# Mutating a minibinder against a nuclear transport factor 2 family protein

The target is a nuclear transport factor 2 family protein from Sphingomonas.

Target sequence: MKHNFFLMAAAPLLIAAAPGWKTQALASAAPYIDKANSDWERAIVSGNAAVLSAPYAANGVFIAPDGTAIHGNAGVKTMYARRPTGVKVLRATIHSDGRTAADPDDVYEWGSAQMTLLSKGKERLVVGRYLTVWHRSGKQWLITHNIAF

Starting binder: EEEIEEVIEELREGLAELEKFKRKLERRADDEEDRELIEKLETKIIILRVIIKVLKNQGEDDDDFEDLIEFFIELVKAVRKFIKFLRELLED

Here is the predicted structure of the unmutated complex.
């Protein structure tokens, strides 16, 4: 009777201890990535620059499709605050196509973003692709690179 | 897979060339135009490093990456055009 307790304890520990570093990094980053993508869908419609910039590290960079770099959380906030008043975003959706980890502290996430724009009374669908690098900073994850095209 | 490995090698060669040009520009940089050029060069280095890391992980684990290959090819073409511009600028 008493000898069977050791066998039961070993089996749960082996299962619980099995996840590799890649699985753990992806699981740790997922809530931050998912929140940022969901926040983007709402914030790009409302024009909330603070929410759009919040996931960026202080030294992060957004690389626009033309290759121009926007530096830092503060720079990204300024970029979004200067959006034209003649163009309105009616709807926005992110489709996350995949994510992977190169090490325990860096997760890469890629996909596409769609926006329905209203300009001069006409709706226009805009689709862009992106690759985002997320870096672990203490107990949170922040964007260090966001490449759009 | 052999195609992916060839793309990775081309990206590594482009990365090495960009790093050489970065060092050349840093030694001569003393005005705003040179600093802006260094920044654009650094942006291309970052892009290539990220692409290389993604391609290496995807080639082993995920078959659904094909829809992004055209994007990476176009980024590589843009980087090559930038390298050609740097050669003409710095080797005259």

All structures and binding effects here are computed predictions, plausible perhaps, but not measured.

## K40Y, I47V and D67F

In the starting binder, Ile47 on helix 2 rests against the target's Ile147, Asp67 on helix 3 grazes the target's Asp97, and Lys40 has no steady partner. What these mutations do to predicted binding is weaken it.

The mutant cannot be placed reliably on the target, so the starting design remains the parent. The shorter valine may reach Ile147 less well, though either new aromatic ring could also be responsible.

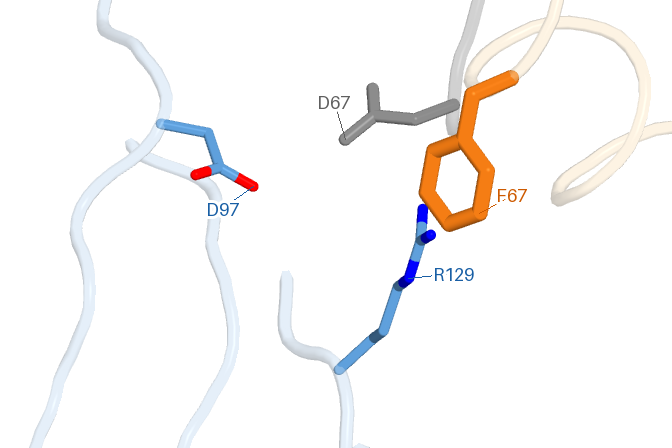
D67F near target Asp97 and Arg129, overlaid on the parent's pose, with the old side chain gray, the new one orange and target residues blue. Only one of the repeated predictions is pictured each time, with dashes for its possible hydrogen bonds; the discussion ignores those that don't recur across predictions.

## I46Q, F65V and F71E

Binder Ile46 lies against target His145, and binder Phe71 against target Phe149, while Phe65 makes no lasting contact. If these mutations are applied, binding is expected to go down.

No dependable pose emerges, and the parent stays. Two nonpolar contact residues have become polar or charged, and burying such groups probably costs more in lost hydration than it returns.

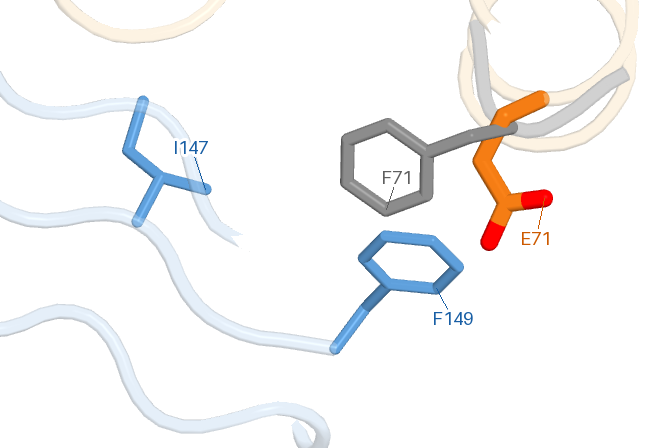
F71E, overlaid on the parent's pose, beside target Ile147 and Phe149.

## E39L, V50A and D67E

The binder's Val50 sits on target Val133, while its Glu39 and Asp67 only brush target Ala69 and Asp97. For this mutant, the predicted affinity declines.

Its placement is uncertain, and it is set aside. Alanine lacks valine's two methyl groups and may leave a gap over Val133, but that effect is not isolated here.

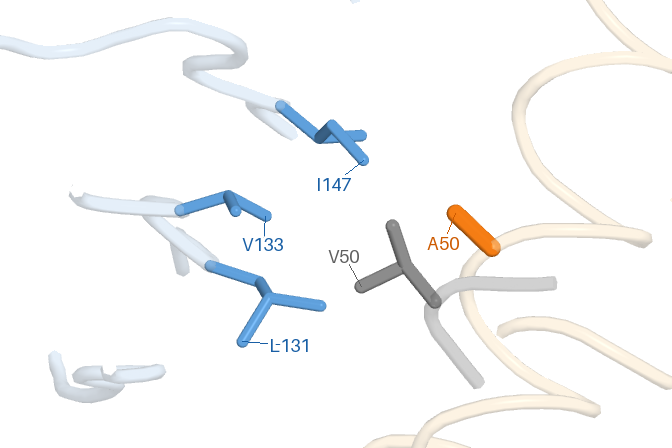
V50A with target Leu131, Val133 and Ile147.

## Q58E, D67Q and L68D

Binder Leu68 packs against target Trp110. The binder's Gln58, in a loop, and Asp67 lightly touch target Thr100 and Asp97. So, mutant versus parent: the mutant is predicted to bind more weakly.

There is no trustworthy pose to inspect, and the parent is kept. L68D is a likely cause, since a short carboxylate is a poor substitute for leucine against an indole ring.

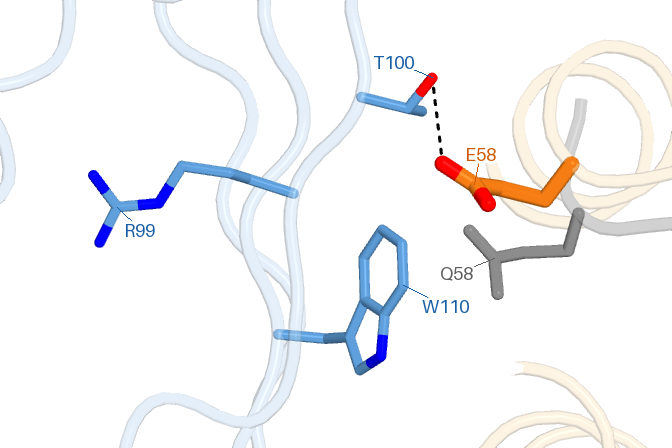
Q58E with target Arg99, Thr100 and Trp110.

## E39Q and F71A

Binder Glu39 skims target Ala69, and binder Phe71 leans on target Phe149. The model suggests that these mutations leave affinity where it was.

Gln39 has no steady contact, and Ala71 only just reaches target Arg129 and Phe149, while binder Lys53 gains packing on target Ala102. The ring at position 71 appears dispensable, unless the new contact offsets its loss. Neither mutation is carried forward.

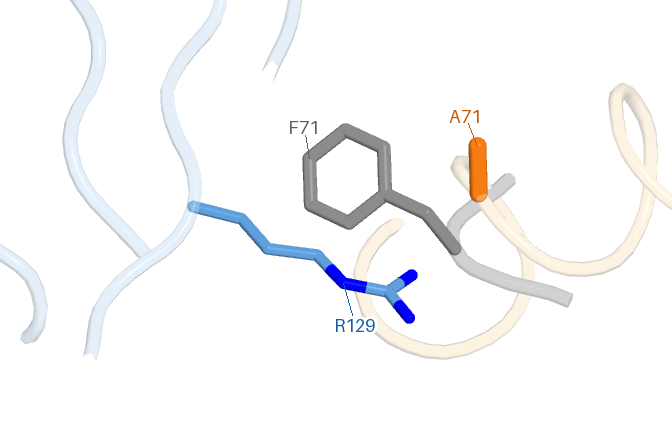
F71A near target Arg129, with the parent overlaid on the mutant's pose.

## K40F, K44Q and I47E

Of these helix 2 residues, only Ile47 has a steady partner, the target's Ile147. The binder with all three mutations is a weaker predicted hit than the parent.

It finds no convincing pose and is dropped. A charge facing an isoleucine is probably unfavorable, and trading away two lysines while adding a glutamate also makes an acidic binder more negative.

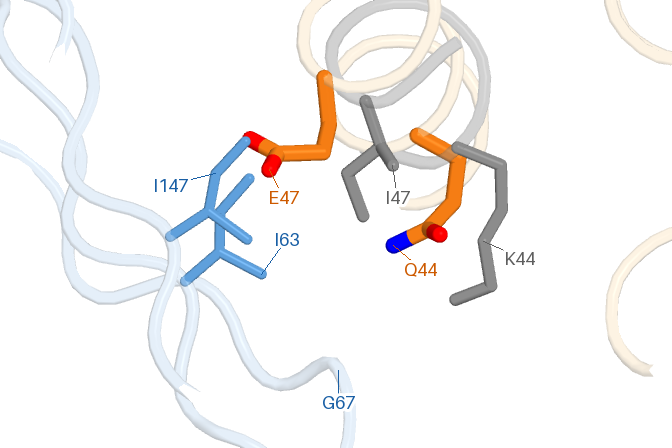
I47E and K44Q, overlaid on the parent's pose, with target Ile63, Gly67 and Ile147.

## V50M, N57W and L68Q

Binder Val50 and Leu68 contact target Val133 and Trp110, respectively, and binder Asn57 grazes target Ala101 and Ala102. What the mutations do to modelled binding is weaken it.

The pose is unresolved, and the parent stands. Methionine may be too long for the valine's site, glutamine too polar for Trp110, or tryptophan too bulky at position 57.

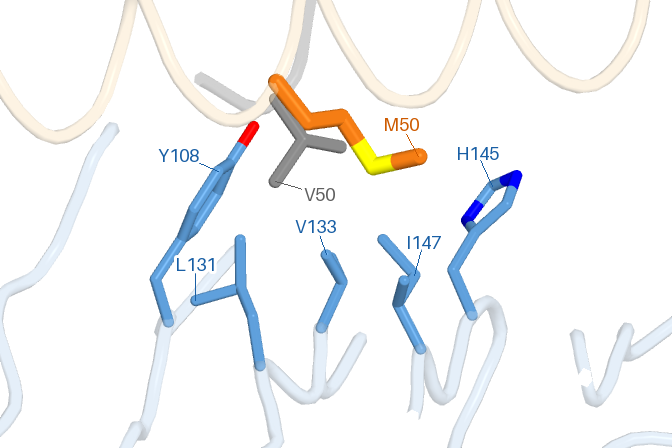
V50M among target Tyr108, Leu131, Val133, His145 and Ile147.

## G59E and D64V

Neither Gly59, in the binder's loop, nor Asp64, early in helix 3, touches the target steadily. If both mutations are applied, binding is predicted to go up.

Val64 now packs against target Trp110, while Glu59 remains without a partner. Extra nonpolar cover for the indole is the likelier explanation, although replacing glycine could also stiffen the loop. This mutant becomes the parent.

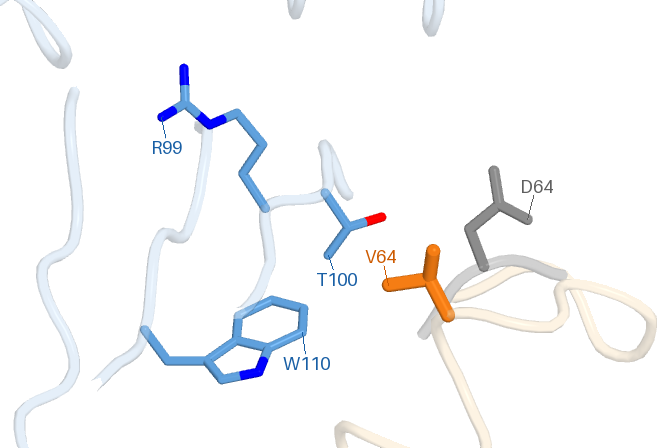
D64V with target Arg99, Thr100 and Trp110, the earlier binder overlaid on the mutant's pose.

## Q58V and D67S

In the new parent, Gln58 forms a hydrogen bond with target Thr100, and Asp67 has no stable contact. For this mutant, the computed affinity improves.

Val58 gives up that bond, but Ser67 makes one to target Trp110, and binder Glu74 gains packing on target Phe149. A small, neutral hydroxyl plausibly suits a spot near both the indole and the target's acidic Asp97. Both mutations are kept.

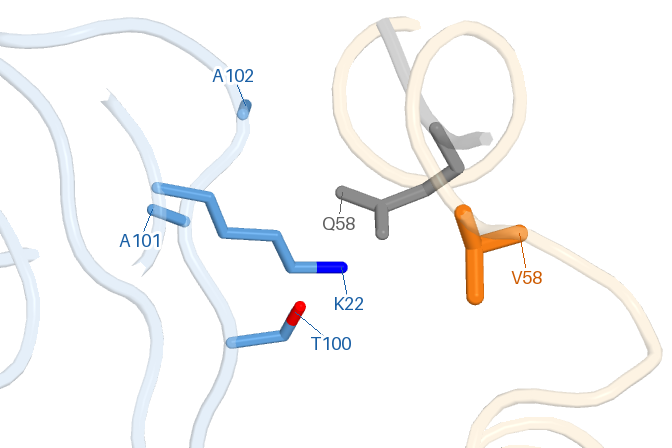
Q58V with target Lys22, Thr100, Ala101 and Ala102.

## T43A, V54L and E70D

Binder Thr43 rests on target Ile63 and binder Val54 on target Tyr108, while Glu70 lacks a steady partner. So, mutant versus parent: the mutant is predicted to bind more tightly.

Ala43 and Leu54 keep those partners, and Asp70 just reaches target Arg129. Binder Ile47 adds contact with Ile63, and binder Val50 gains packing on target His145 and a backbone hydrogen bond to Tyr108. Binder Glu39 and Ser67 lose their hydrogen bonds, and binder Phe71 loses contact with target Tyr130. Helix 2 may be seating more snugly, enough to outweigh those losses. All three mutations enter the parent.

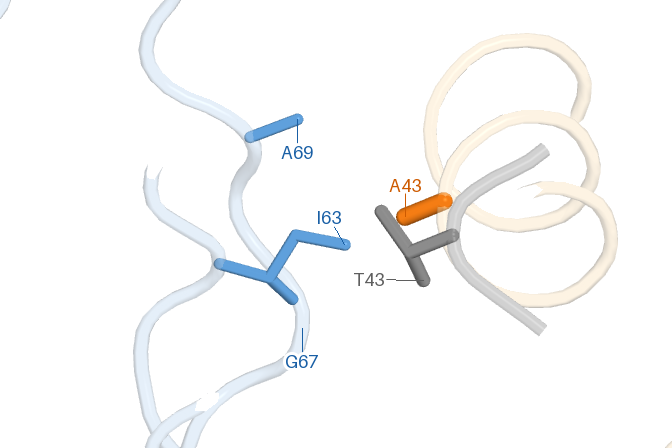
T43A with target Ile63, Gly67 and Ala69.

## K53Q, L68V and F71D

The parent's Lys53 forms salt bridges with target Asp103 and Asp106, and its Leu68 and Phe71 cover target Trp110 and Phe149. The model suggests that these mutations leave affinity far lower than before.

Gln53 lies against target Tyr108 without the bridges, Val68 still meets Trp110, and Asp71 pairs with target Arg129. Binder Val50 also loses its backbone hydrogen bond. The new ion pair apparently cannot repay the lost charge pairing and packing, and the parent is retained.

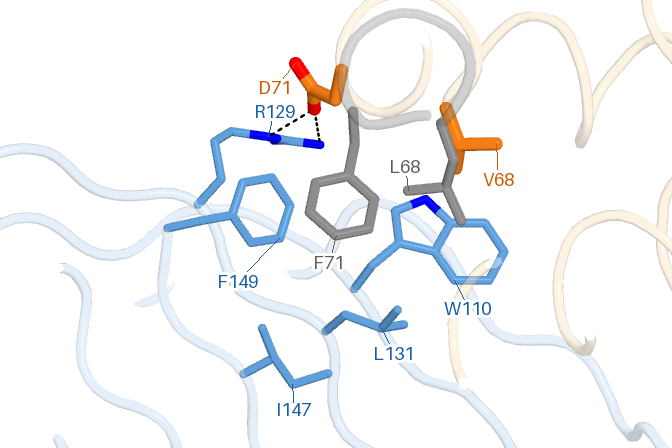
F71D and L68V with target Trp110, Arg129, Leu131, Ile147 and Phe149.

## I47M, L68Y and F71W

Binder Ile47 touches target Ile63 and Ile147, while binder Leu68 and Phe71 meet target Trp110 and Phe149. The binder with these mutations is predicted to be a hit comparable to the parent.

Tyr68 packs against target Asp97, Trp110 and Arg129, and hydrogen-bonds to Asp97 and the backbone of target Gly111. Trp71 spans Arg129 and Phe149. However, Met47 and binder Ala43 lose Ile63, and binder Val50 loses its backbone hydrogen bond. Gains on helix 3 may be cancelled by these losses on helix 2. The parent is unchanged.

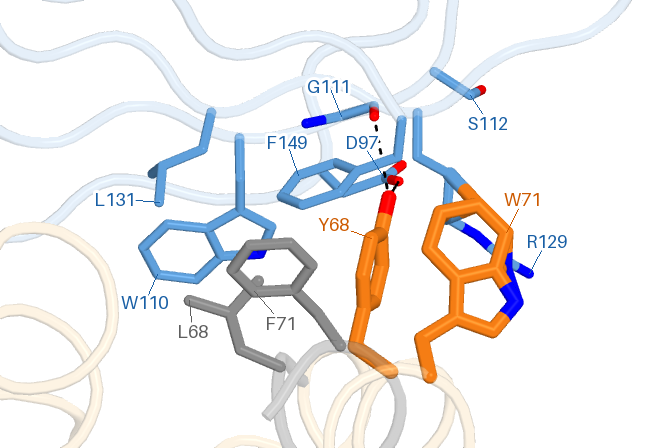
L68Y and F71W with target Asp97, Trp110, Gly111, Arg129 and Phe149.

## K53L, V64I and D70Y

Binder Lys53 pairs with target Asp103 and Asp106, binder Val64 contacts target Thr100 and Trp110, and binder Asp70 brushes target Arg129. What these mutations do to predicted binding is weaken it greatly.

Leu53 scarcely reaches target Tyr108, Ile64 keeps only Trp110, and Tyr70 lies along Arg129. Both mutants that remove Lys53 fall sharply, which points to its salt bridges, though neither changes it alone. This one is also discarded.

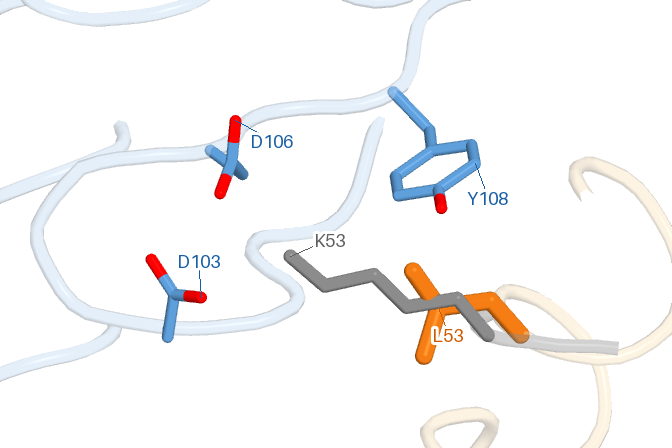
K53L with target Asp103, Asp106 and Tyr108.

## A43L, V64L and S67Y

Binder Ala43 sits against target Ile63. Binder Val64 and Ser67 both touch target Trp110, with Val64 also reaching target Thr100. If these mutations are applied, binding is expected to drop steeply.

The mutant has no reliable bound arrangement and is not kept. All three side chains grow, so crowding may hold the helices away from the target's strands.

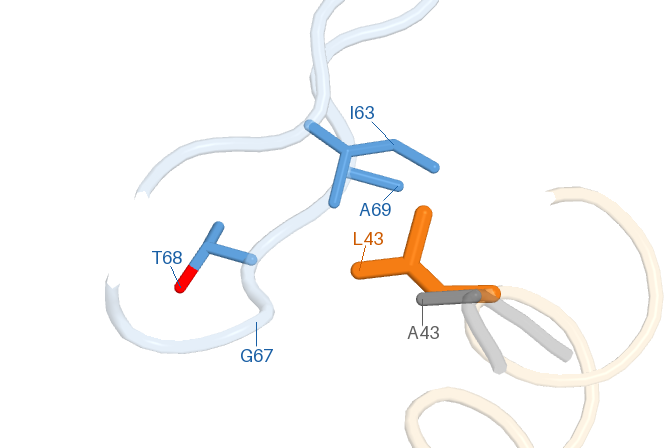
A43L, overlaid on the parent's pose, with target Ile63, Gly67, Thr68 and Ala69.

## L54T and E59Q

Binder Leu54 presses on target Tyr108, while Glu59 has no regular partner. For this mutant, the predicted affinity declines sharply.

Thr54 still touches Tyr108, but binder Val50 loses its backbone hydrogen bond to that tyrosine. Binder Ile46 and Leu75 gain packing on target His145 and Phe149, so the contacts explain the size of the drop poorly. Threonine, being shorter, more polar and less suited to a helix than leucine, is the likelier cause. The parent stays.

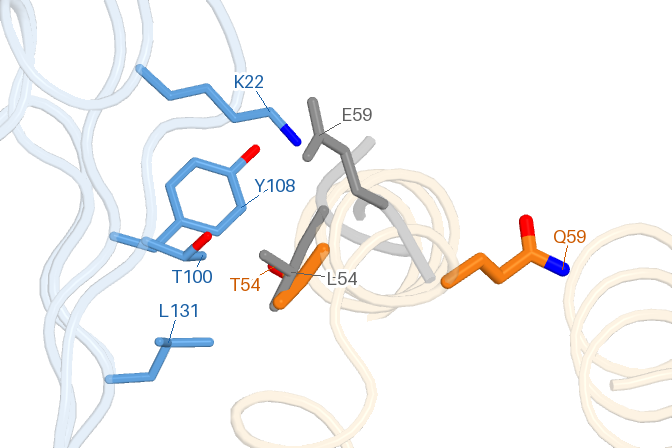
L54T and E59Q with target Lys22, Thr100, Tyr108 and Leu131.

## L41V, I52L and F71A

The binder's Leu41 and Ile52 make no steady target contact, and its Phe71 lies on target Phe149. So, mutant versus parent: the mutant binds more tightly in the prediction.

Ala71 only grazes target Trp110, Arg129 and Phe149. Around it, binder Asp70 forms a salt bridge with Arg129, and binder Ser67 trades packing for a hydrogen bond to Trp110. Removing the ring may let these neighbors settle. Yet F71A brings no gain in its earlier pairing with E39Q, so the benefit may depend on Ser67 and Asp70, or come from the other two mutations. This mutant is the new parent.

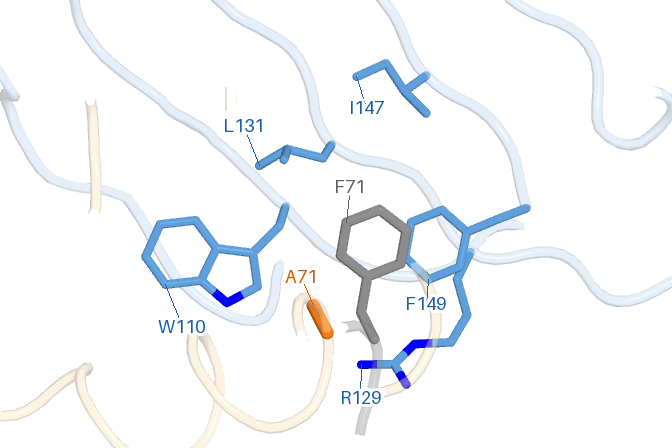
F71A with target Trp110, Arg129, Leu131, Ile147 and Phe149.

## I73E and A78I

Neither Ile73 nor Ala78, both on the binder's helix 3, has a lasting contact with the target. The model suggests that these mutations leave affinity higher than before.

Ile78 reaches target Phe149, and binder Leu75 gains contact with target Leu131, while Glu73 stays off the interface. The larger side chain at 78 probably extends the nonpolar patch, though a contribution from Glu73 cannot be excluded. Both are carried forward.

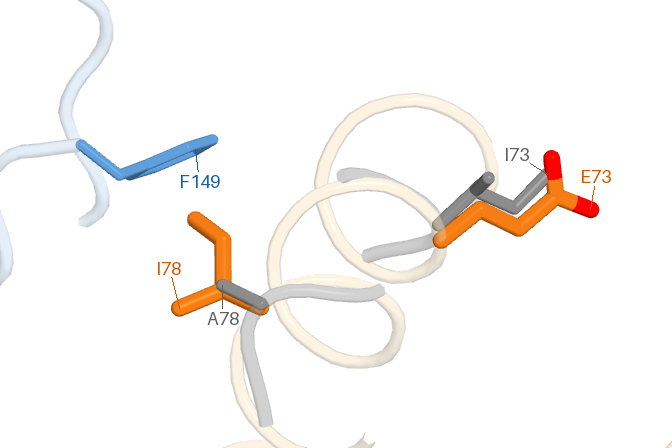
A78I and I73E with target Phe149.

## K56N, D63P and E91A

The binder's Lys56, on helix 2, and its loop residues Asp63 and Glu91 have no steady target partners. The binder with these mutations is a predicted hit on a par with the parent.

The replacements make no steady contacts either, which probably explains why little changes. They are not adopted.

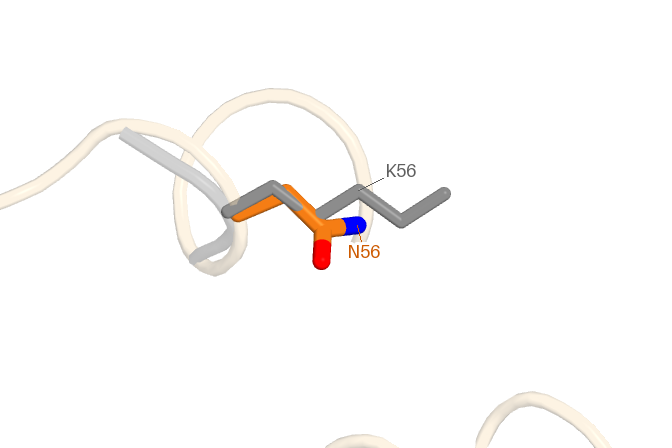
K56N, with no target residue near enough to be drawn.

## The resulting design

The best design is the parent formed by adding I73E and A78I. It also carries L41V, T43A, I52L, V54L, Q58V, G59E, D64V, D67S, E70D and F71A. It is predicted to bind far better than the start, with a confidently modelled interface.

Final binder: EEEIEEVIEELREGLAELEKFKRKLERRADDEEDRELIEKVEAKIIILRVILKLLKNVEEDDDVFESLIDAFEELVKIVRKFIKFLRELLED

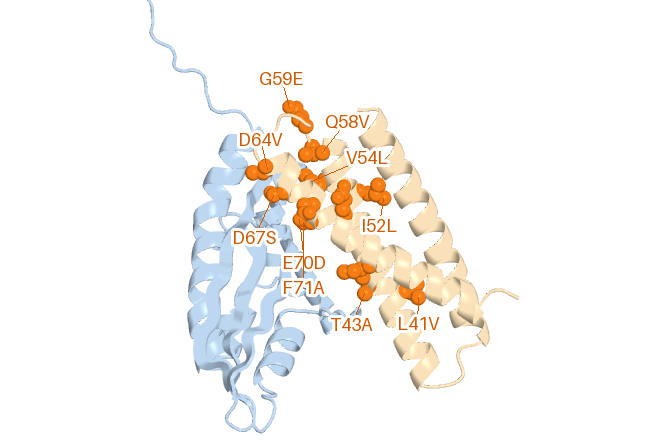
The final complex, with the target pale blue, the binder pale orange and side chains that differ from the start as orange spheres.

## What this target wants from a binder

The predictions favor two helices laying nonpolar side chains across the target's strands. Because mutations come in groups, the preference at each position is an inference.

On helix 2, a small Ala43 joins Ile46 and Ile47 against target Ile63. Binder Val50 fits among target Tyr108, Val133, His145 and Ile147, with a backbone hydrogen bond to Tyr108, and binder Leu54 covers target Thr100, Ala102 and Tyr108. On helix 3, aliphatic Val64 and Leu68 and a hydrogen-bonding Ser67 surround target Trp110, while binder Phe72, Leu75 and Ile78 cover target Leu131 and Phe149. Alanine suffices at position 71, and tyrosine appears tolerable at 68.

Matched charges flank this core. The predictions favor a positive Lys53 on the binder facing target Asp103 and Asp106. In the final model, binder Asp70 and Glu74 also pair with target Arg129, and binder Asp62 with target Lys22.

They disfavor losing the charge at binder position 53, placing acids at 47, 68 or 71, putting glutamine at 46 or 68 or threonine at 54, resizing Val50, and enlarging the side chains at 43, 64 and 67.